The starting design is a 124-residue nanobody (VHH) that rests its three binding loops against the strands and connecting loops of a lipocalin-like domain-containing protein from Alphaproteobacteria.

Target sequence: MASPVSGGWHRIETREEFVDAFADKPLVDEGIHFILTADGRISGSVDKQPFSGKWYWSDGYFCRTVCLDGEDLGQDCEIIERRGYQMRYTREKGSGDTSIVEIKLP

Starting nanobody: QVQLVESGGGLVQPGGSLRLSCAASGFTFDHYPMNWVRQPPGKGLEWVSGISGFGDTTTYADSVEGRFTIIRDNDKKMVYLQMTSLKTEDTAVYYCAREAKLSQFSPKRYFDVEGQGTQVTVSS

The predicted pose of the binder on its target:
């Protein structure tokens, strides 16, 4: 486990830990607003376009299929990390690009 | 407003080097992957290189890999393209491009902001 002090990112390794950290909470960045439900659904918007899909947890990865404005964008499985209110996701099981969203605070 | 401004182009001989710069403003810079694309004379746009928001992942077109290096400075909100071993085929207008958020979920890269471009001419 990476030290929270030296980089602060903690890898989420189980479905239960993921649901506790991020499920049913708005996740936001510039141009991004989505919710991941505890039962495996995705909804929201990306660049003001409707965004929807499904997710599941598999072998330490967050796996999802999504549609954007009706177009199927396919499946990806991603490493998920937490730092405070932030979620970092790294595509292609860690070999792809990294993005950050954060829990929208009331 | 979102702006990207390229500079550093010019005329160089084959085998020469140039460094392109891109100044970004009006958005949360380190939350967007950045890319260089180019348009050779009489041709369409060709992707050159990309860099993740925090700079931890870089990618290159086969034609430039080993010769070009993409760099970002998130404190200064700058992207650079260090070009070496330049060839006449590298002659193009080079654009700095911001990757649209939807690219996070697609096998394609989509760009929602480009700069005005900077001309690179590689000629004897």
């Amino acid at each position: 486990m990476a030290s929270p002090v030296s980089g602060g990112w903690h890898r989420i390794e189980t479905r239960e830990e993921f649901v506790d950290a991020f499920a049913d909470k708005p996740l936001v960045d510039e141009g991004i607003h989505f919710i991941l439900t505890a039962d495996g659904r995705i909804s929201g918007s990306v660049d003001k376009q409707p965004f929807s899909g499904k997710w599941y947890w598999s072998d330490g990865y967050f796996c999802r299929t999504v549609c954007l404005d009706g177009e199927d964008l396919g499946q990806d499985c991603e490493i998920i990390e937490r730092r405070g209110y932030q979620m970092r996701y790294t595509r292609e099981k860690g070999s792809g690009d990294t993005s950050i969203v954060e829990i929208k605070l009331p | 407003q979102v702006q990207l401004v390229e500079s550093g182009g010019g005329l160089v001989q084959p085998g020469g080097s140039l460094r392109l710069s891109c100044a970004a403003s009006g958005f949360t810079f380190d939350h967007y992957p950045m890319n260089w694309v180019r348009q050779p004379p009489g041709k369409g746009l060709e992707w050159v290189s990309g860099i993740s928001g925090f700079g931890d992942t870089t990618t290159y077109a086969d034609s430039v890999e080993g010769r070009f290096t993409i760099i970002r400075d998130n404190d200064k909100k700058m992207v650079y393209l260090q070009m070496t071993s330049l060839k006449t085929e590298d002659t193009a207008v080079y654009y700095c491009a911001r990757e649209a958020k939807l690219s996070q979920f697609s096998p394609k890269r989509y760009f929602d902001v480009e700069g005005q471009g900077t001309q690179v001419t590689v000629s004897s």

Numbering runs sequentially along each chain, without an antibody scheme. All structures and binding outcomes here are computational estimates, and none has been measured.

In the binder's first loop, CDR1, T28 and Y32 hydrogen-bond to target E30, and H31 to target D29. From CDR2, F54 leans on target I100. In CDR3, K101 forms a salt bridge with target D29, the S103 backbone bonds to target R91, and Q104 bonds to target Y89 and S99. Binder L102 and F105 cover a hydrophobic patch made of target L68, V46 and F51, while binder E99 and D112 lie near like charges, target D97 and D47 respectively. Each variant is built on and compared with the parent, meaning the best design so far.

The predicted status of E99K is affinity greatly diminished versus the parent. Binder E99 sits near target D97, so lysine might seem to turn repulsion into attraction. Yet the mutant cannot be placed reliably on the target, leaving no contacts to explain the loss. Perhaps E99 helps shape the base of CDR3. The parent stays.

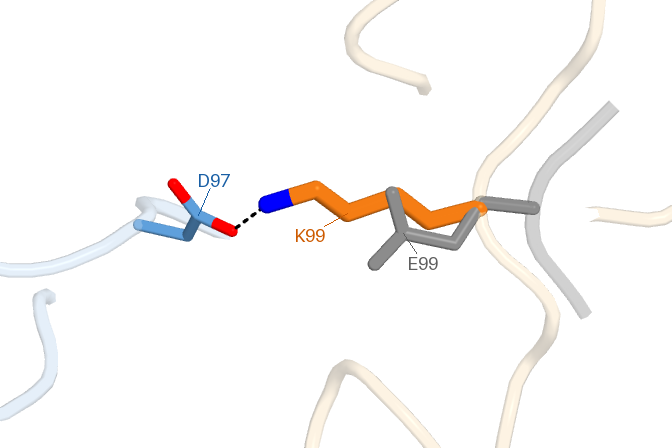
E99K near target D97, with the old side chain in gray, the new one in orange and the target in blue. Dashes in these pictures mark polar contacts in a single prediction; some don't hold up in repeat predictions, and the text doesn't count them.

If we introduce A100H/S103D, what we expect to see is much looser binding. In the parent, A100 grazes target D47 and the S103 backbone bonds to target R91, whereas the variant has no trustworthy docked arrangement. Histidine may crowd the loop, or aspartate may suit this acid-rich surface poorly despite the nearby arginine. Neither is kept.

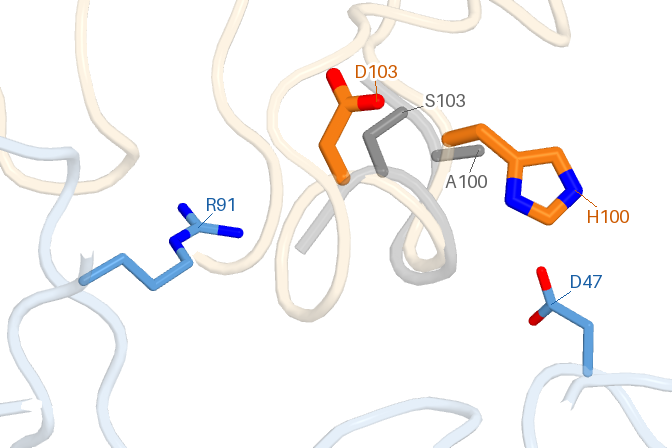
A100H/S103D with target D47 and R91.

As for S52G, the binder ends up with better predicted binding. Serine and glycine both only skim target D97, but elsewhere binder F54 gains packing against target T98 and the S106 backbone bonds to target R91. Removing the side chain plausibly gives CDR2 the room or flexibility to settle. This variant becomes the parent.

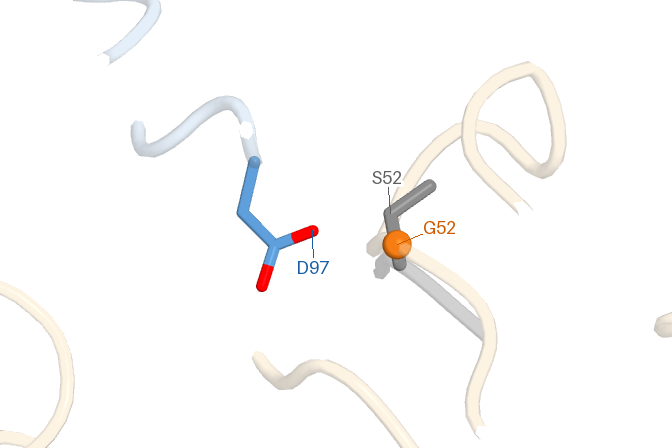
S52G beside target D97.

Honestly, the P33A mutant looks like an improvement in the prediction. Alanine, like proline, makes only glancing contact with target D97, so the contacts do not explain the gain. Releasing proline's backbone constraint at the end of CDR1 is one possibility. P33A is carried forward.

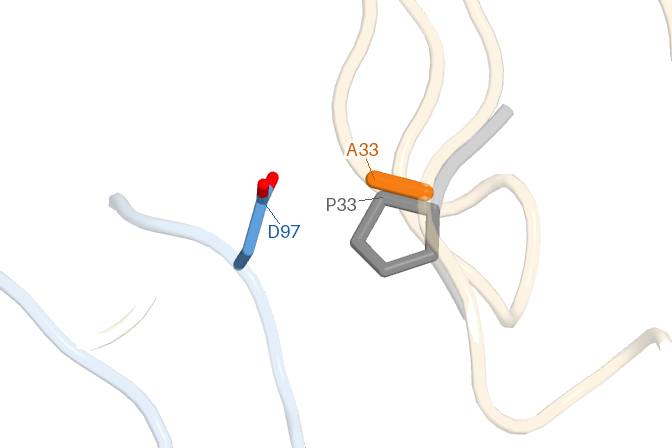
P33A beside target D97.

For G52N/F54Y, computed affinity is diminished versus the parent. Position 52 gives up its faint contact with target D97, and Y54 keeps target I100 but loses T98. Hydrogen bonds from binder Y32 to target E30 and from binder D56 to target T98 also disappear. Asparagine may refill the space glycine freed, or the tyrosine hydroxyl may fit poorly. Both are dropped.

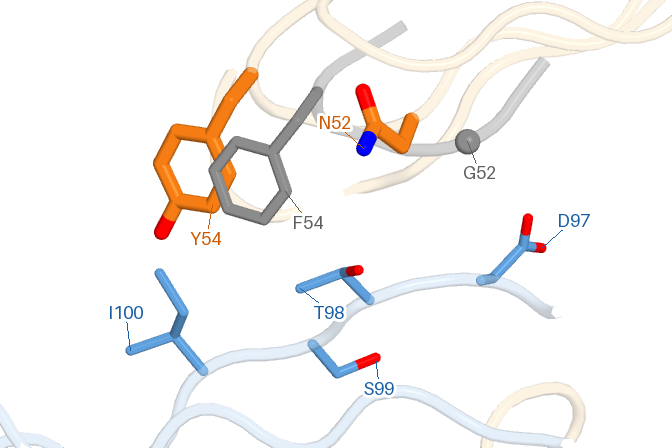
G52N/F54Y with target D97, T98, S99 and I100.

If we introduce G53A/D56N, the model shows tighter binding. A53 brushes target T98, where glycine had no lasting contact, and N56 exchanges aspartate's hydrogen bond to T98 for packing against target P4. Binder H31 and Q104 also gain packing on target I100 and S99, respectively. Removing a negative charge near target D97 could help, though the two mutations are not separated. Both join the parent.

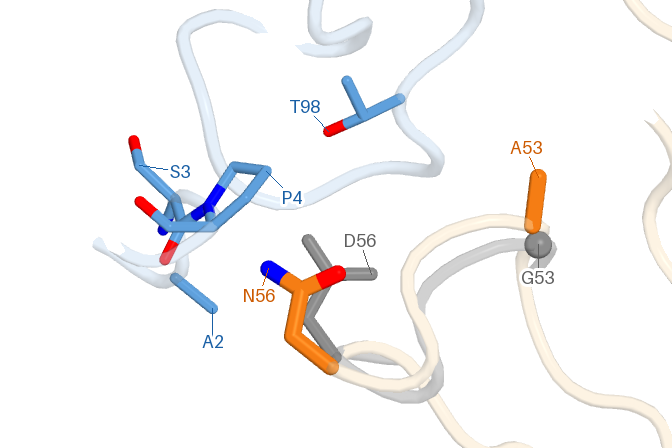
G53A/D56N with target A2, S3, P4 and T98.

As for D30S/T58K, the binder is predicted to end up binding better. Neither position holds a steady contact before or after, but binder T57 now rests against target D97, and binder Q104 against target Y89. Losing an acid and adding a base makes the binder more positive, which may suit an acidic site even at a distance. The pair is carried forward, and in this new parent N56 is modelled bonding to target G96 and T98.

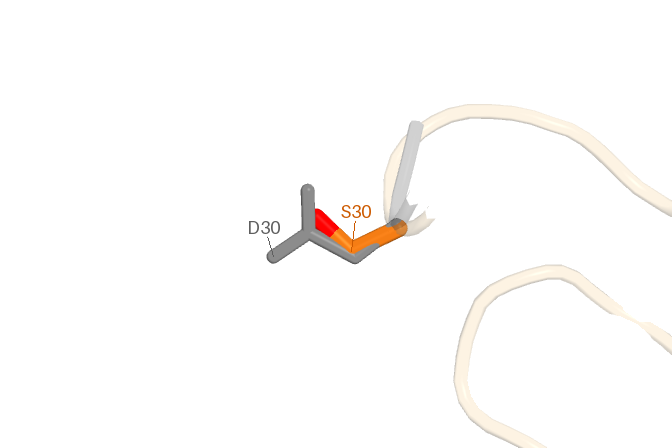
D30S, with no target residue close enough to be drawn.

Honestly, the F54R/Q104Y mutant looks like a large step backward in predicted affinity. F54 lies across target R88, T98 and I100; arginine keeps T98, adding a hydrogen bond, but brings its positive charge close to R88. Y104 still contacts target Y89 and S99 and makes backbone bonds to target R64 and R91, yet lacks glutamine's hydrogen bond to Y89. Repulsion and the missing bond could both contribute. The parent is unchanged.

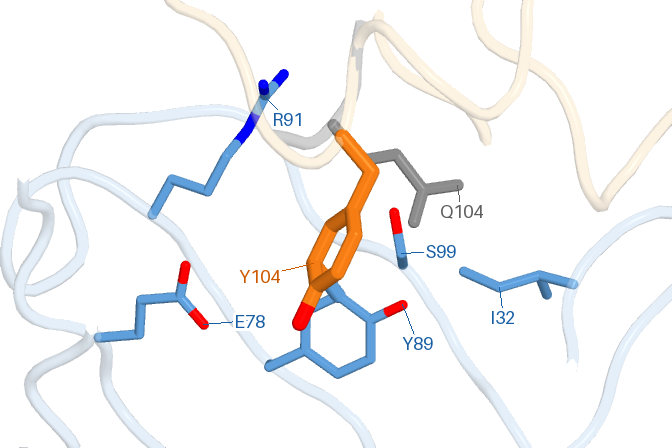
Q104Y among target I32, E78, Y89, R91 and S99.

The status of T57V/L102I is predicted affinity retained from the parent. Valine, shaped like threonine but without its hydroxyl, stays against target G96 and D97 and loses the hydrogen bond to D97. Isoleucine keeps target L68 and adds V46 and D47, while binder Q104 loses its packing on target Y89. Either both swaps are mild or their effects cancel. With no clear gain, the parent stays.

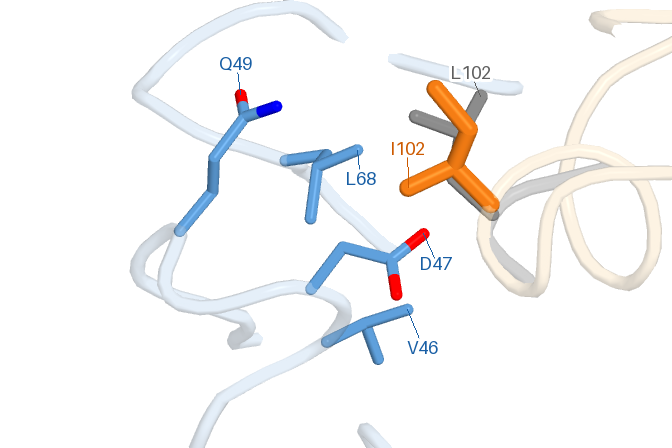
L102I with target V46, D47, Q49 and L68.

If we introduce F54D/L102V, we can expect looser binding. D54 bonds to target T98 but gives up the ring's contacts with R88 and I100, and it sits near the like charge of target D97. Binder N56 and T57 lose their hydrogen bonds to the target too. Since V102 still meets target L68 and adds V46, the aspartate seems the likelier cause, though it is not tested alone. Neither is kept.

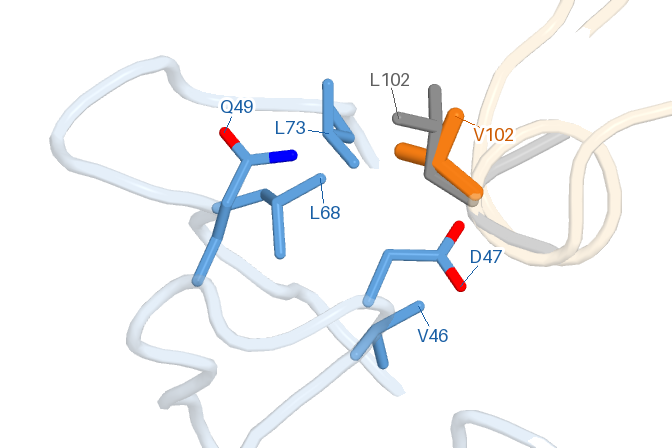
L102V with target V46, D47, Q49, L68 and L73.

As for F27Y, the modelled binder ends up binding about as well as before. Either ring only grazes target E30, and the added hydroxyl finds no partner on the target, as fits a position at the rim of the interface. The parent keeps F27.

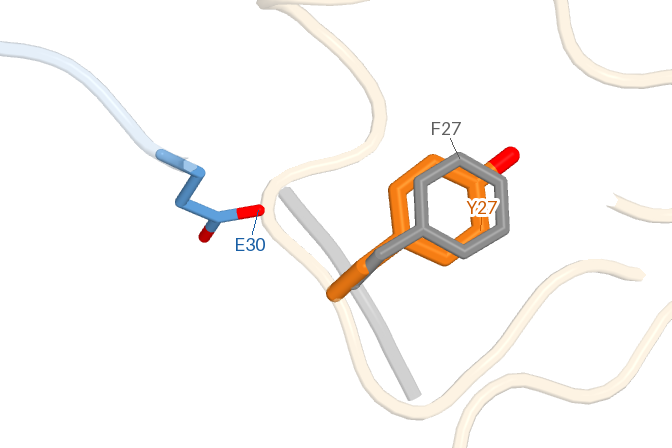
F27Y beside target E30.

Honestly, the S30D/G52S mutant looks like a major setback in the prediction. Both mutations restore starting residues. D30 makes no steady contact, while S52 presses against target D97, which glycine only skimmed. Binder T57 trades packing on target G96 for a hydrogen bond to its backbone, and binder H31 and F54 lose target I100 and R88, respectively. This fits the idea that a side chain at 52 displaces CDR2, although the restored negative charge may also cost something. The parent stands.

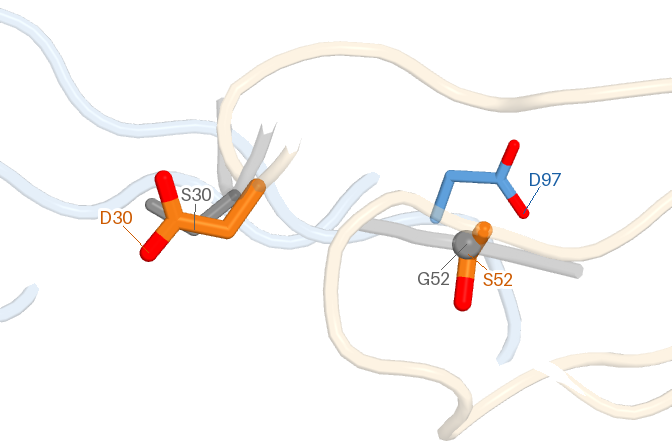
S30D/G52S with target D97.

For Y32L/Y110R, predicted affinity is sharply diminished versus the parent. Y32 lies against target E30 and hydrogen-bonds to it, whereas Y110 has no lasting target contact. The variant yields no dependable placement, so the cause is uncertain. Leucine may be a poor substitute for the flat ring, or arginine may disturb the fold of CDR3. Both tyrosines stay.

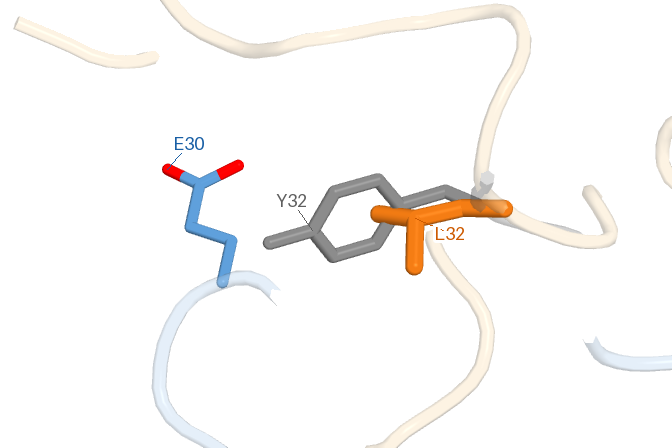
Y32L beside target E30.

If we introduce F105R, what the model shows is looser binding. Phenylalanine nestles against target V46 and F51. Arginine leaves both for V66 and comes close to the like charge of target R64. This single mutation suggests that the patch prefers a hydrophobic side chain, and that positive charge can hurt locally even on an acid-rich target. F105 is retained.

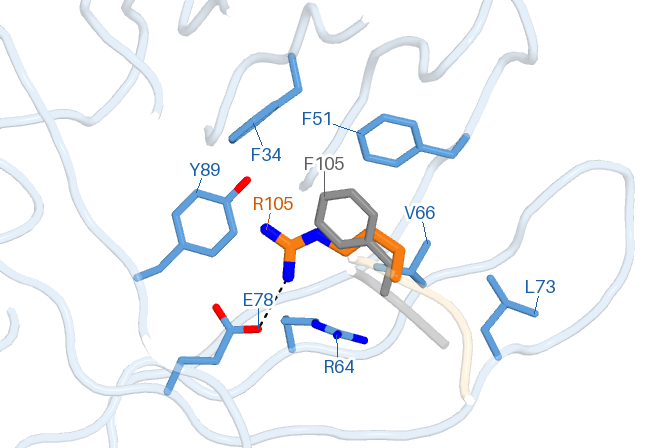
F105R among target F34, F51, R64, V66, L73, E78 and Y89.

As for L102Y, the binder is expected to bind about as well as before. Tyrosine keeps leucine's contact with target L68, reaches L73, and hydrogen-bonds to target E71 and, through its backbone, D47. Binder S106 also meets target L73, while binder Q104 loses packing on target Y89. There appears to be room for a ring, but the extra contacts bring no clear benefit, so L102 stays.

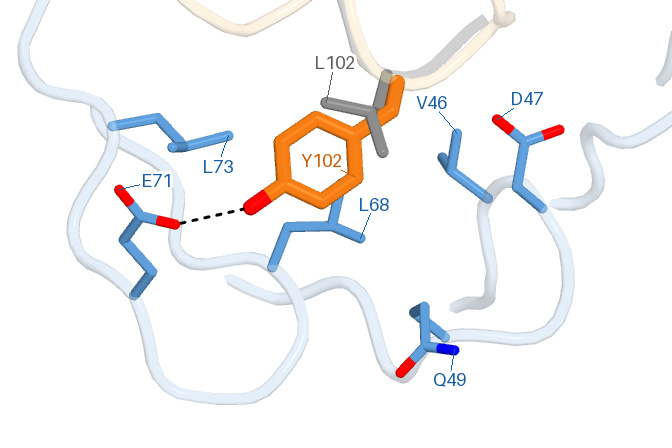
L102Y with target V46, D47, Q49, L68, E71 and L73.

Honestly, the N56G mutant looks like a big step backward in computed binding. Asparagine hydrogen-bonds to the backbone of target G96 and to T98, and glycine holds neither. Neighboring binder T57 loses its packing on G96 and its bond to D97, and binder H31 leaves target I100. New contacts from binder F105 to target I32 and V66 do not compensate. The amide seems to anchor CDR2, and it is kept.

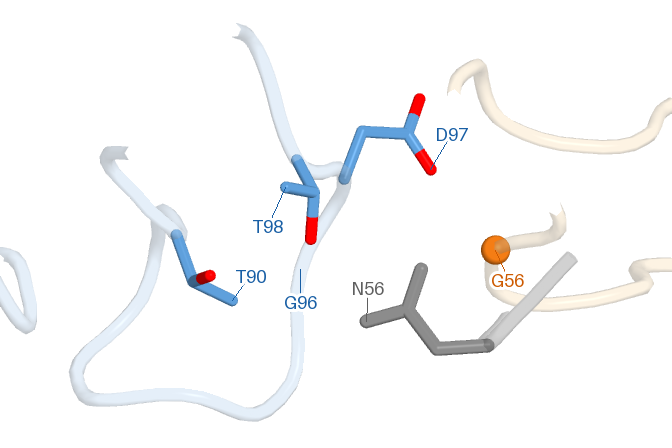
N56G with target T90, G96, D97 and T98.

The predicted status of A53K/T57S is affinity far below the parent's. Locally the contacts look attractive: where alanine brushed target T98, lysine forms a salt bridge with target D97 and bonds to S99. S57 stays on target G96 but swaps threonine's bond to D97 for one to the S95 backbone. Over in CDR1, however, T28 and H31 lose their hydrogen bonds to target E30 and D29, even as binder K101 gains a salt bridge to E30. The binder may be shifting to fit the lysine at the expense of CDR1. Neither mutation is adopted.

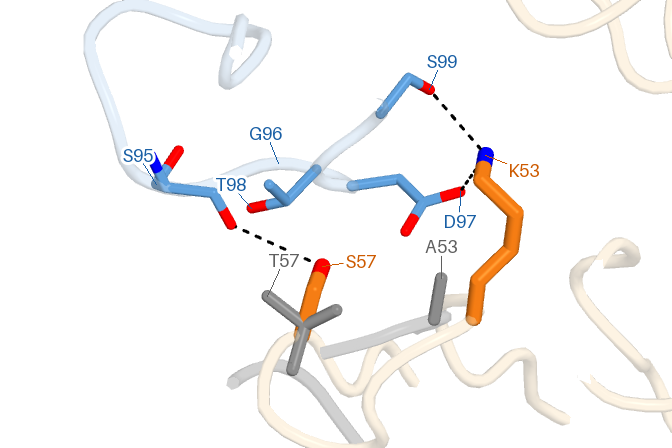
A53K/T57S along target S95, G96, D97, T98 and S99.

If we introduce Y32F, predicted binding holds steady. The ring still lies against target E30, and only the hydroxyl's hydrogen bond goes. That bond apparently adds little, perhaps because water serves the glutamate equally well. The parent keeps Y32.

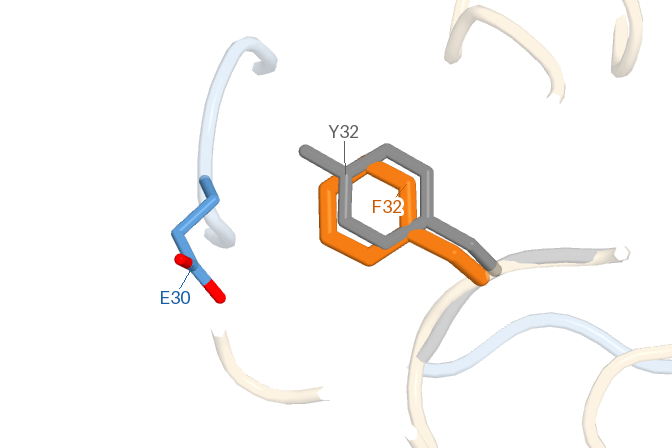
Y32F beside target E30.

As for H31A/S106D, the binder ends up with far worse predicted binding. Histidine bonds to target D29 and rests against D29 and I100, whereas alanine scarcely reaches D29. D106 meets hydrophobic target L73, where serine had no steady contact. Binder F54 and Q104 also lose packing on target R88 and S99, respectively. Losing the histidine and setting a charge against leucine are both plausible costs. The variant is discarded.

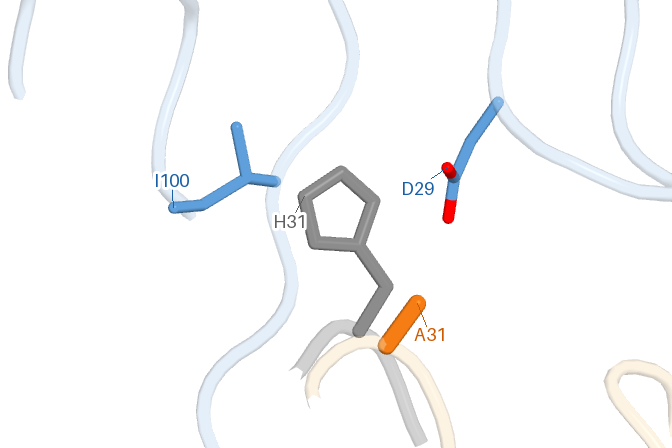
H31A with target D29 and I100.

The best design overall is the parent carrying D30S/P33A/S52G/G53A/D56N/T58K. It is predicted to bind far better than the starting design, and its interface is modelled with confidence.

Final nanobody: QVQLVESGGGLVQPGGSLRLSCAASGFTFSHYAMNWVRQPPGKGLEWVSGIGAFGNTKTYADSVEGRFTIIRDNDKKMVYLQMTSLKTEDTAVYYCAREAKLSQFSPKRYFDVEGQGTQVTVSS

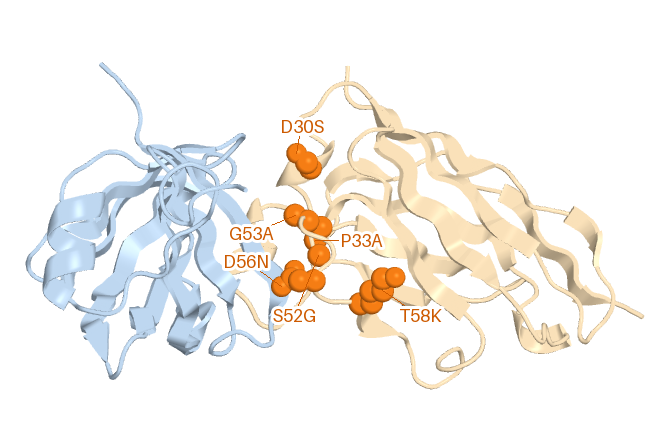
The whole final complex, with the target in pale blue, the binder in pale orange and the side chains that differ from the start as orange spheres.

Against this target, the predictions favor a binder that holds three areas at once. At target D29 and E30, they favor hydrogen bonds from binder T28 and H31, a salt bridge from K101, and an aromatic ring at 32, with or without a hydroxyl. Along target G96 to I100, they favor asparagine at binder 56 and phenylalanine at 54, which also reaches target R88, supported by threonine or a similar shape at 57. Small residues suit the neighboring binder positions: glycine at 52 and alanine at 33 and 53. At the hydrophobic patch of target V46, F51 and L68, they favor phenylalanine at binder 105 and accept an aliphatic or aromatic side chain at 102, with Q104 bonding to target Y89 nearby.

The predictions also lean toward fewer acids in and around CDR1 and CDR2, though that evidence comes from paired mutations. They disfavor a side chain at 52, stripping the one at 56, and new charges within the contact surface: every variant that charges binder 53, 54, 103, 105 or 106 fares worse, as does reversing E99. Above all, they favor keeping the three loops seated together over gaining a contact in one at the expense of another.